# Substitutions in a minibinder directed at the protease Prp

The target was the ribosomal processing cysteine protease Prp from Pectinatus.

Target sequence: MIKITVIRNSAEKVMGLLIKGHSGTGAYGSDIVCAAVSALAQSVILSLTEHVKSKTDFDIRPGYLYLTLQDQPTEITEAVFSVALLGFREIKRNNPKNVTISNSRG

Starting minibinder sequence: GSSSFEAFIAFLRRLLRRVEEAIKEAEENGLSEEVIEYYKAAAKFLKEMLKAAKEPRDEESLEEAFRKILRDFAKKLSKN

Every structure and binding outcome described here was computed rather than measured.

## 1. Binder positions 19 and 34

With valine 19 to threonine and glutamate 34 to glutamine, predicted binding worsened. Val19 had grazed the target's Val83 and Leu86, and Glu34 had rested against its Ile76. The mutant could not be placed reliably, so contacts offered no explanation, and the starting design remained the current lead.

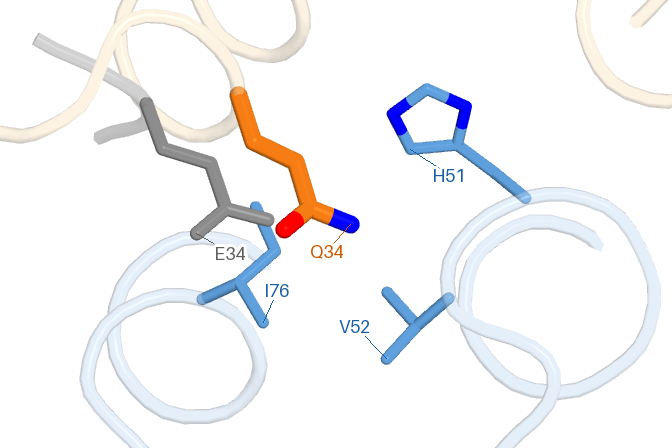
Glutamate 34 to glutamine near target His51, Val52 and Ile76, with the old side chain gray, the new one orange and target residues blue. The close-ups each come from a single predicted structure, whose polar contacts are dashed; the text counts only contacts that most of the models share.

## 2. Binder positions 11 and 34

Modelled binding with phenylalanine 11 to alanine and glutamate 34 to glutamine improved. Ala11 gave up target Ala36 and Gly87, kept Glu90 and Ile91, and reached Asn94, while Gln34 stayed against target Ile76. Removing the ring may have let the first helix settle more comfortably, but neither substitution was tested alone. Both were carried forward.

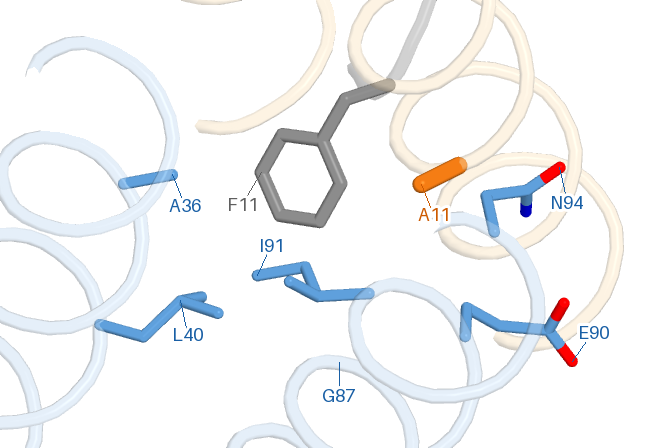
Phenylalanine 11 to alanine, with target Ala36, Gly87, Glu90, Ile91 and Asn94.

## 3. Binder positions 42 and 66

The mutant combining alanine 42 to valine and phenylalanine 66 to leucine was impaired in predicted binding and was set aside. Position 42 still met target Val83, but Leu66 lost the ring's packing against target Ala35 and Ala39. Such small residues may need a large partner to cover them, although crowding by Val42 could also have contributed.

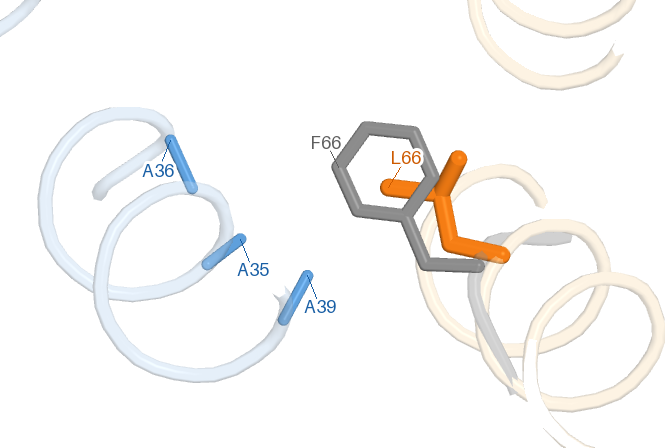
Phenylalanine 66 to leucine, with target Ala35, Ala36 and Ala39.

## 4. Binder position 11

With alanine 11 to asparagine, the computed association seemed to deteriorate. Asn11 formed a hydrogen bond to target Asn94 but no longer packed against Glu90 and Ile91. The polar bond apparently did not repay the loss of the methyl group's close fit, and alanine was retained.

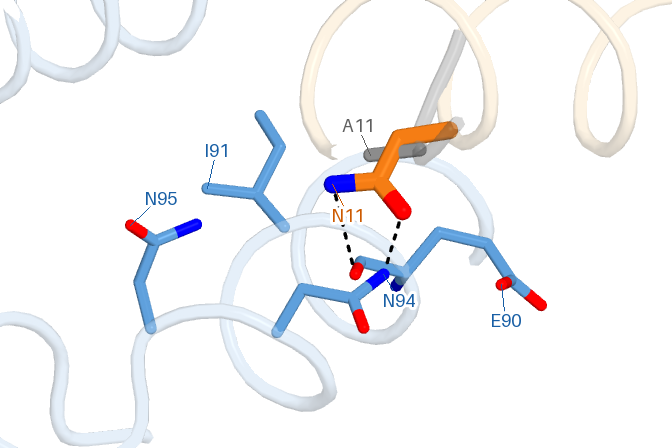
Alanine 11 to asparagine, with target Glu90, Ile91, Asn94 and Asn95.

## 5. Binder positions 7 and 38

For the binder carrying alanine 7 to arginine and tyrosine 38 to phenylalanine, predicted association was strongly favored over the current lead. Arg7 added a hydrogen bond to the backbone of target Asn94. Phe38 lost the hydroxyl's bond to target Ser47 but kept the largely nonpolar pocket of Ser47, Ile76, Ala79, Val80 and Val83. Binder Gln34 also gained hydrogen bonds with target His51. Either substitution could have contributed, and both were kept.

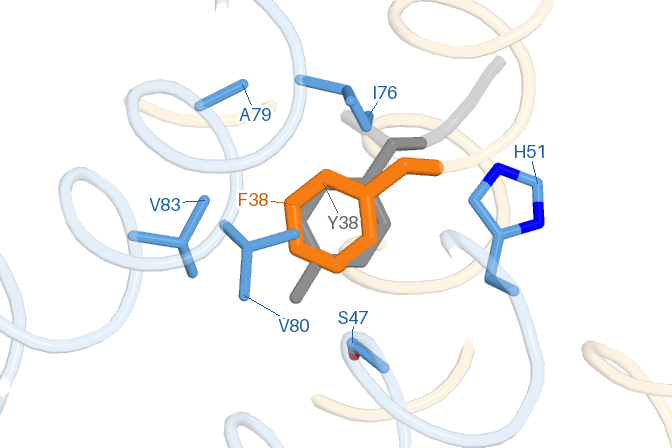
Tyrosine 38 to phenylalanine, with target Ser47, His51, Ile76, Ala79, Val80 and Val83.

## 6. Binder positions 8 and 77

Phenylalanine 8 to methionine and leucine 77 to alanine sent predicted binding sharply downward. Met8 added target Val33 and Ile91 to the existing Ile32 and Ala36 contacts. However, the shorter Ala77 lost target Ser47, and binder Gln34 let go of target His51. These losses may have outweighed the wider packing, and neither substitution was kept.

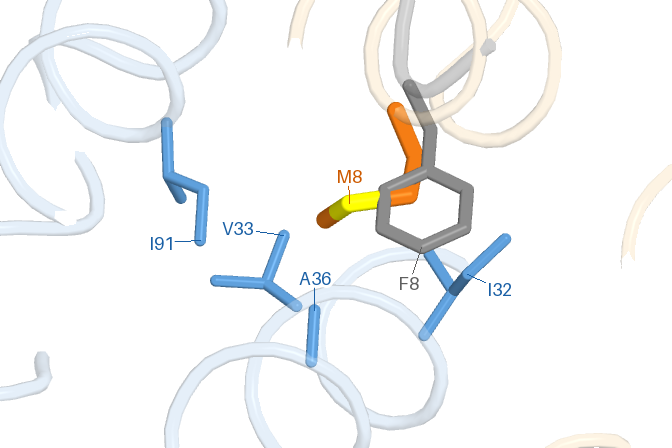
Phenylalanine 8 to methionine, with target Ile32, Val33, Ala36 and Ile91.

## 7. Binder positions 5 and 35

Predicted binding with phenylalanine 5 to leucine and valine 35 to isoleucine improved, and this mutant became the current lead. Position 5 loosened its contact with target Ile32, while Ile35 kept target Glu75 and Ile76 but lost Ala79. These local changes did not explain the gain, though new packing between binder Phe73 and target Leu46 may have helped.

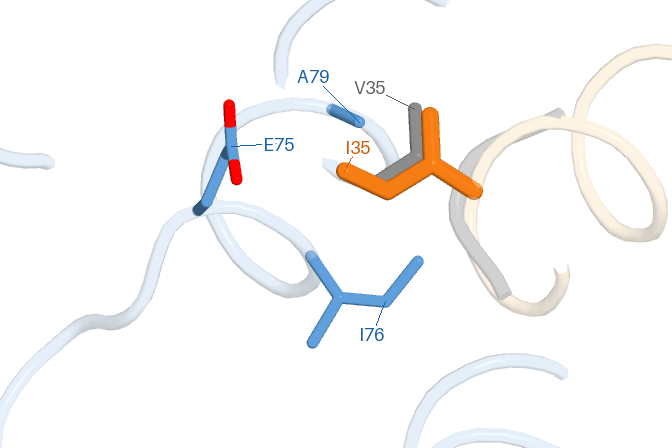
Valine 35 to isoleucine, with target Glu75, Ile76 and Ala79.

## 8. Binder positions 15 and 62

The mutant with leucine 15 to phenylalanine and leucine 62 to isoleucine was impaired in modelled binding and was dropped. Phe15 extended beyond target Leu86 and Gly87 to Leu40, Val83 and Glu90, while position 62 stayed on target Ile32. Binder Val19 lost target Val83 and binder Met49 shifted, suggesting that the ring made room for itself at its neighbors' expense.

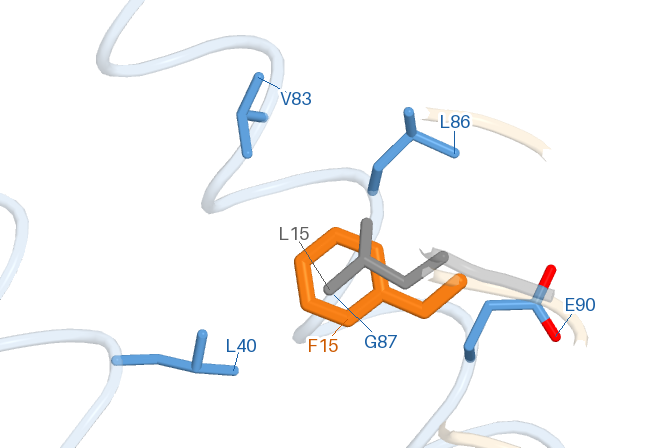
Leucine 15 to phenylalanine, with target Leu40, Val83, Leu86, Gly87 and Glu90.

## 9. Binder position 38

With phenylalanine 38 to tyrosine, the predicted association seemed to deteriorate, so phenylalanine stayed. The restored tyrosine exchanged target Ile76 for His51 without recovering its hydrogen bond to Ser47. This reversal isolated the hydroxyl, which probably paid a cost for leaving water to enter a mostly nonpolar pocket.

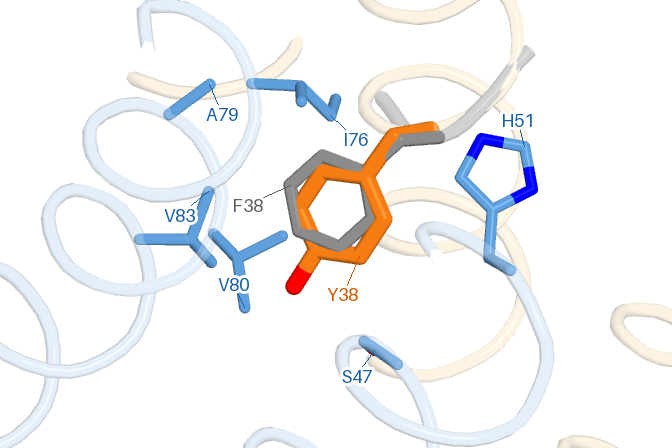
Phenylalanine 38 to tyrosine, with target Ser47, His51, Ile76, Ala79, Val80 and Val83.

## 10. Binder positions 15 and 78

For the binder carrying leucine 15 to aspartate and serine 78 to alanine, computed association was strongly disfavored relative to the current lead. Asp15 bonded to the backbone of target Gly87 but lost Leu86, whereas loop position 78 still only brushed target Glu50. A carboxylate in hydrophobic surroundings was the likelier cause. Neither substitution was retained.

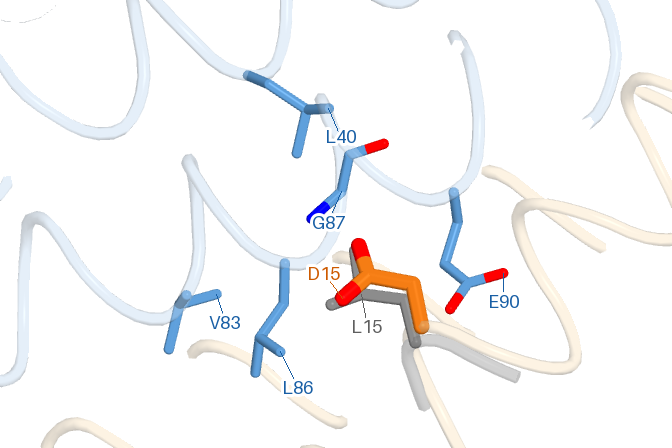
Leucine 15 to aspartate, with target Leu40, Val83, Leu86, Gly87 and Glu90.

## 11. Binder position 4

Serine 4 to alanine moved predicted binding in no clear direction. Serine had skimmed target Gly29 and Asn95, and alanine lay just as lightly against Gly29 and Ile32. The position appeared peripheral, and serine was left in place.

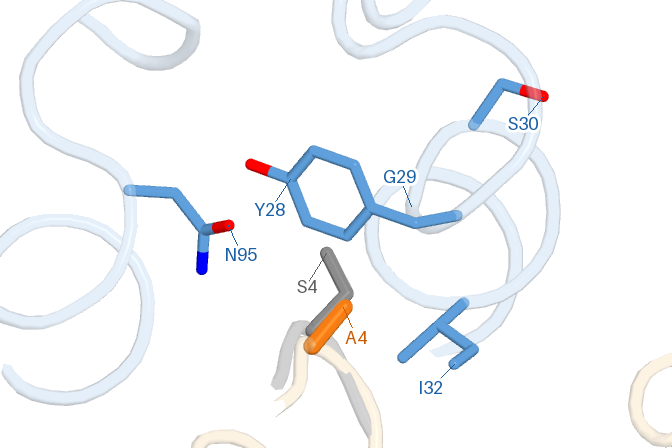
Serine 4 to alanine, with target Gly29, Ile32 and Asn95.

## 12. Binder positions 59 and 73

Modelled binding with glutamate 59 to histidine and phenylalanine 73 to histidine worsened greatly, and the mutant was discarded. In the loop, His59 kept target Asp31 and added Tyr28. In the third helix, His73 lost target Ser43 and Leu46 and scarcely reached Ser47, while binder Gln34 lost its bonds to target His51. The more polar ring at position 73 was plausibly a poor cover for the target's leucine.

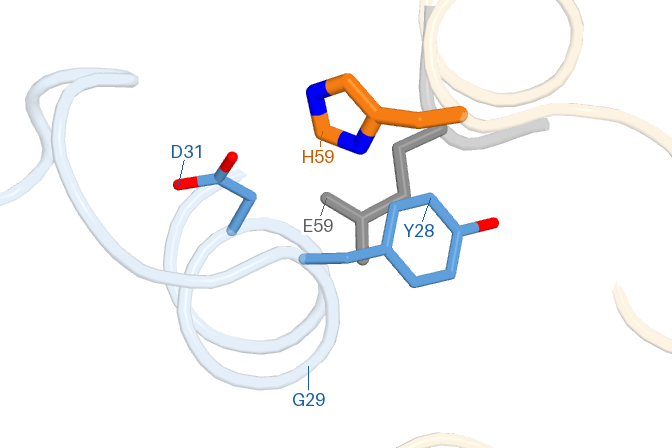
Glutamate 59 to histidine, with target Tyr28, Gly29 and Asp31.

## 13. Binder positions 34 and 38

The mutant with glutamine 34 to arginine and phenylalanine 38 to proline was severely impaired in predicted binding and was rejected. No dependable complex emerged. Gln34 had bonded to target His51, and Phe38 had filled the adjacent pocket. Proline both removes that ring and lacks a backbone amide hydrogen, so it may also have disrupted the second helix.

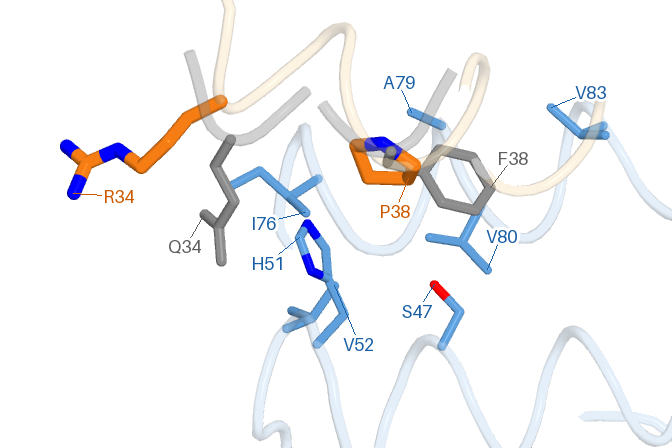
Phenylalanine 38 to proline and glutamine 34 to arginine, with target Ser47, His51, Ile76, Val80 and Val83.

## 14. Binder positions 11 and 38

With alanine 11 to methionine and phenylalanine 38 to tryptophan, the computed association deteriorated markedly, and the current lead stood. Both positions kept their partners, and Trp38 even bonded to the backbone of target Ala79. Yet binder Arg7 and Arg14 lost packing against target Asn94 and Glu90, respectively, and Gln34 lost a hydrogen bond to target His51. The added bulk may have displaced both helices.

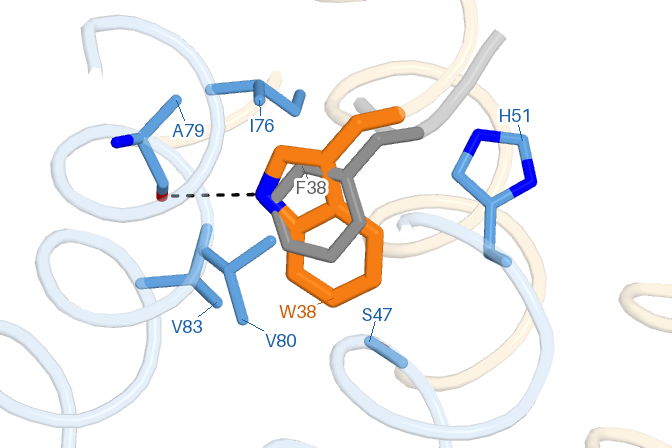
Phenylalanine 38 to tryptophan, with target Ser47, Ile76, Ala79, Val80 and Val83.

## 15. Binder positions 15 and 35

Leucine 15 to phenylalanine and isoleucine 35 to glycine drove predicted binding steeply downward, and neither was kept. Leu15 had lain against target Leu86 and Gly87, and Ile35 against target Glu75 and Ile76. The mutant's placement was too uncertain to interpret, although glycine offers no side chain for packing and tends to destabilize helices.

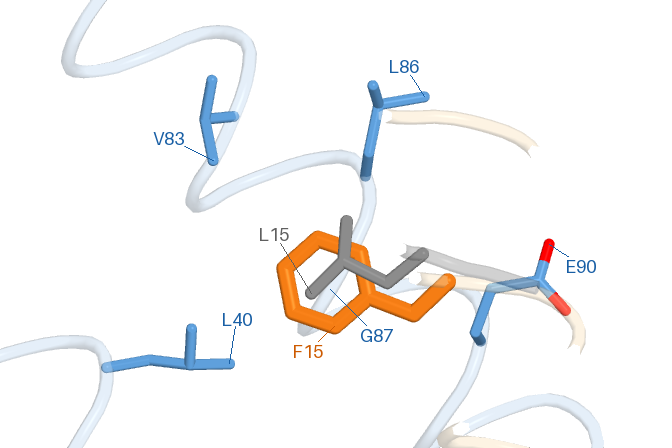
Leucine 15 to phenylalanine, with target Leu40, Val83, Leu86, Gly87 and Glu90.

## 16. Binder positions 37 and 77

Predicted binding with glutamate 37 to glutamine and leucine 77 to tyrosine worsened greatly, leaving the current lead unchanged. Glu37 had only glanced off target His51, whereas Leu77 had nestled against target Ser47, Glu50 and His51. Tyrosine may have been too large there, but no trustworthy arrangement was obtained to show it.

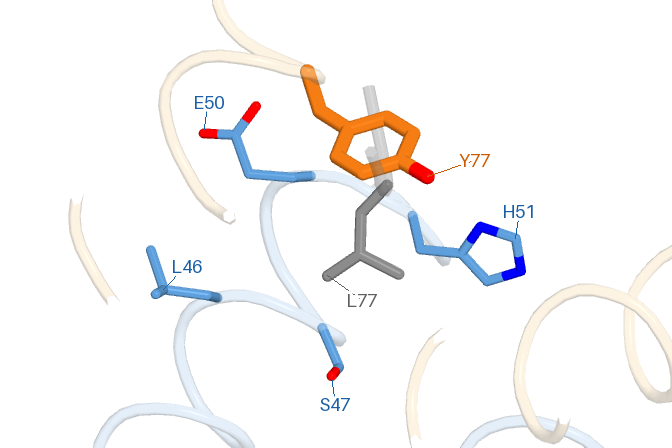
Leucine 77 to tyrosine, superposed on the earlier design's pose, with target Leu46, Ser47, Glu50 and His51.

## 17. Binder position 8

The phenylalanine 8 to threonine mutant was improved in predicted binding and was adopted. Thr8 gave up target Ala36, kept Ile32 and formed a hydrogen bond to Asn95. Binder Arg7 also bonded to that asparagine, and Leu15 gained target Leu40 and Val83. With both a methyl and a hydroxyl, threonine probably suited this boundary between nonpolar and polar surface.

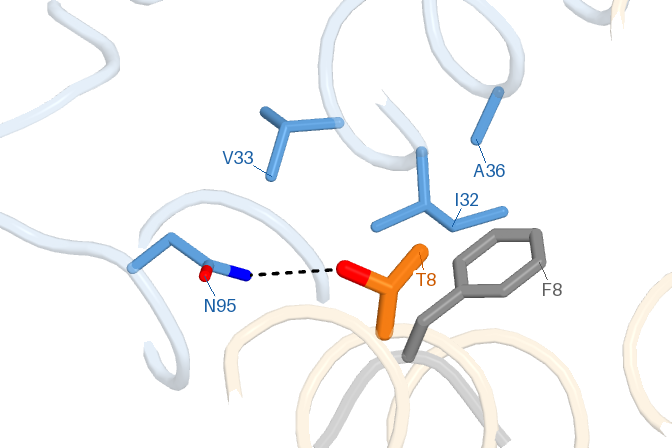
Phenylalanine 8 to threonine, with target Ile32, Val33, Ala36 and Asn95.

## The resulting design and the preferences of Prp

Mutant 17 was the best design overall, with a confidently modelled interface and far better predicted binding than the start. Its new residues were Leu5, Arg7, Thr8, Ala11, Gln34, Ile35 and Phe38.

Final sequence: GSSSLERTIAALRRLLRRVEEAIKEAEENGLSEQIIEFYKAAAKFLKEMLKAAKEPRDEESLEEAFRKILRDFAKKLSKN

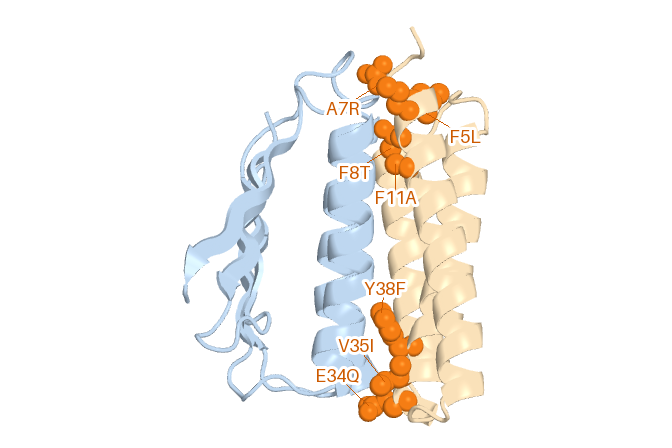
The whole final complex, with the target pale blue, the binder pale orange and side chains that differ from the start as orange spheres.

The predictions favored a closely fitted hydrophobic center. On the binder, this meant phenylalanine at 38 against target Ala79, Val80 and Val83, and leucine at 15 against target Leu40 and Leu86. Along the third helix, it meant phenylalanines at 66 and 73 over target Ala39 and Leu46, respectively, and leucine at 77 beside target His51. Around this center, the favored binder had alanine at 11 and isoleucine at 35, with hydrogen bonds from Arg7 and Thr8 to the target's Asn94–Asn95 segment and from Gln34 to its His51.

Single substitutions supported the preferences at positions 8, 11 and 38, while the rest were inferred from paired changes. The predictions argued against larger residues at 11, a charge or ring at 15, tyrosine or tryptophan at 38, replacing the third helix's hydrophobic contacts, and proline or glycine in the second helix. An added hydrogen bond was favored only where the surrounding fit accommodated it.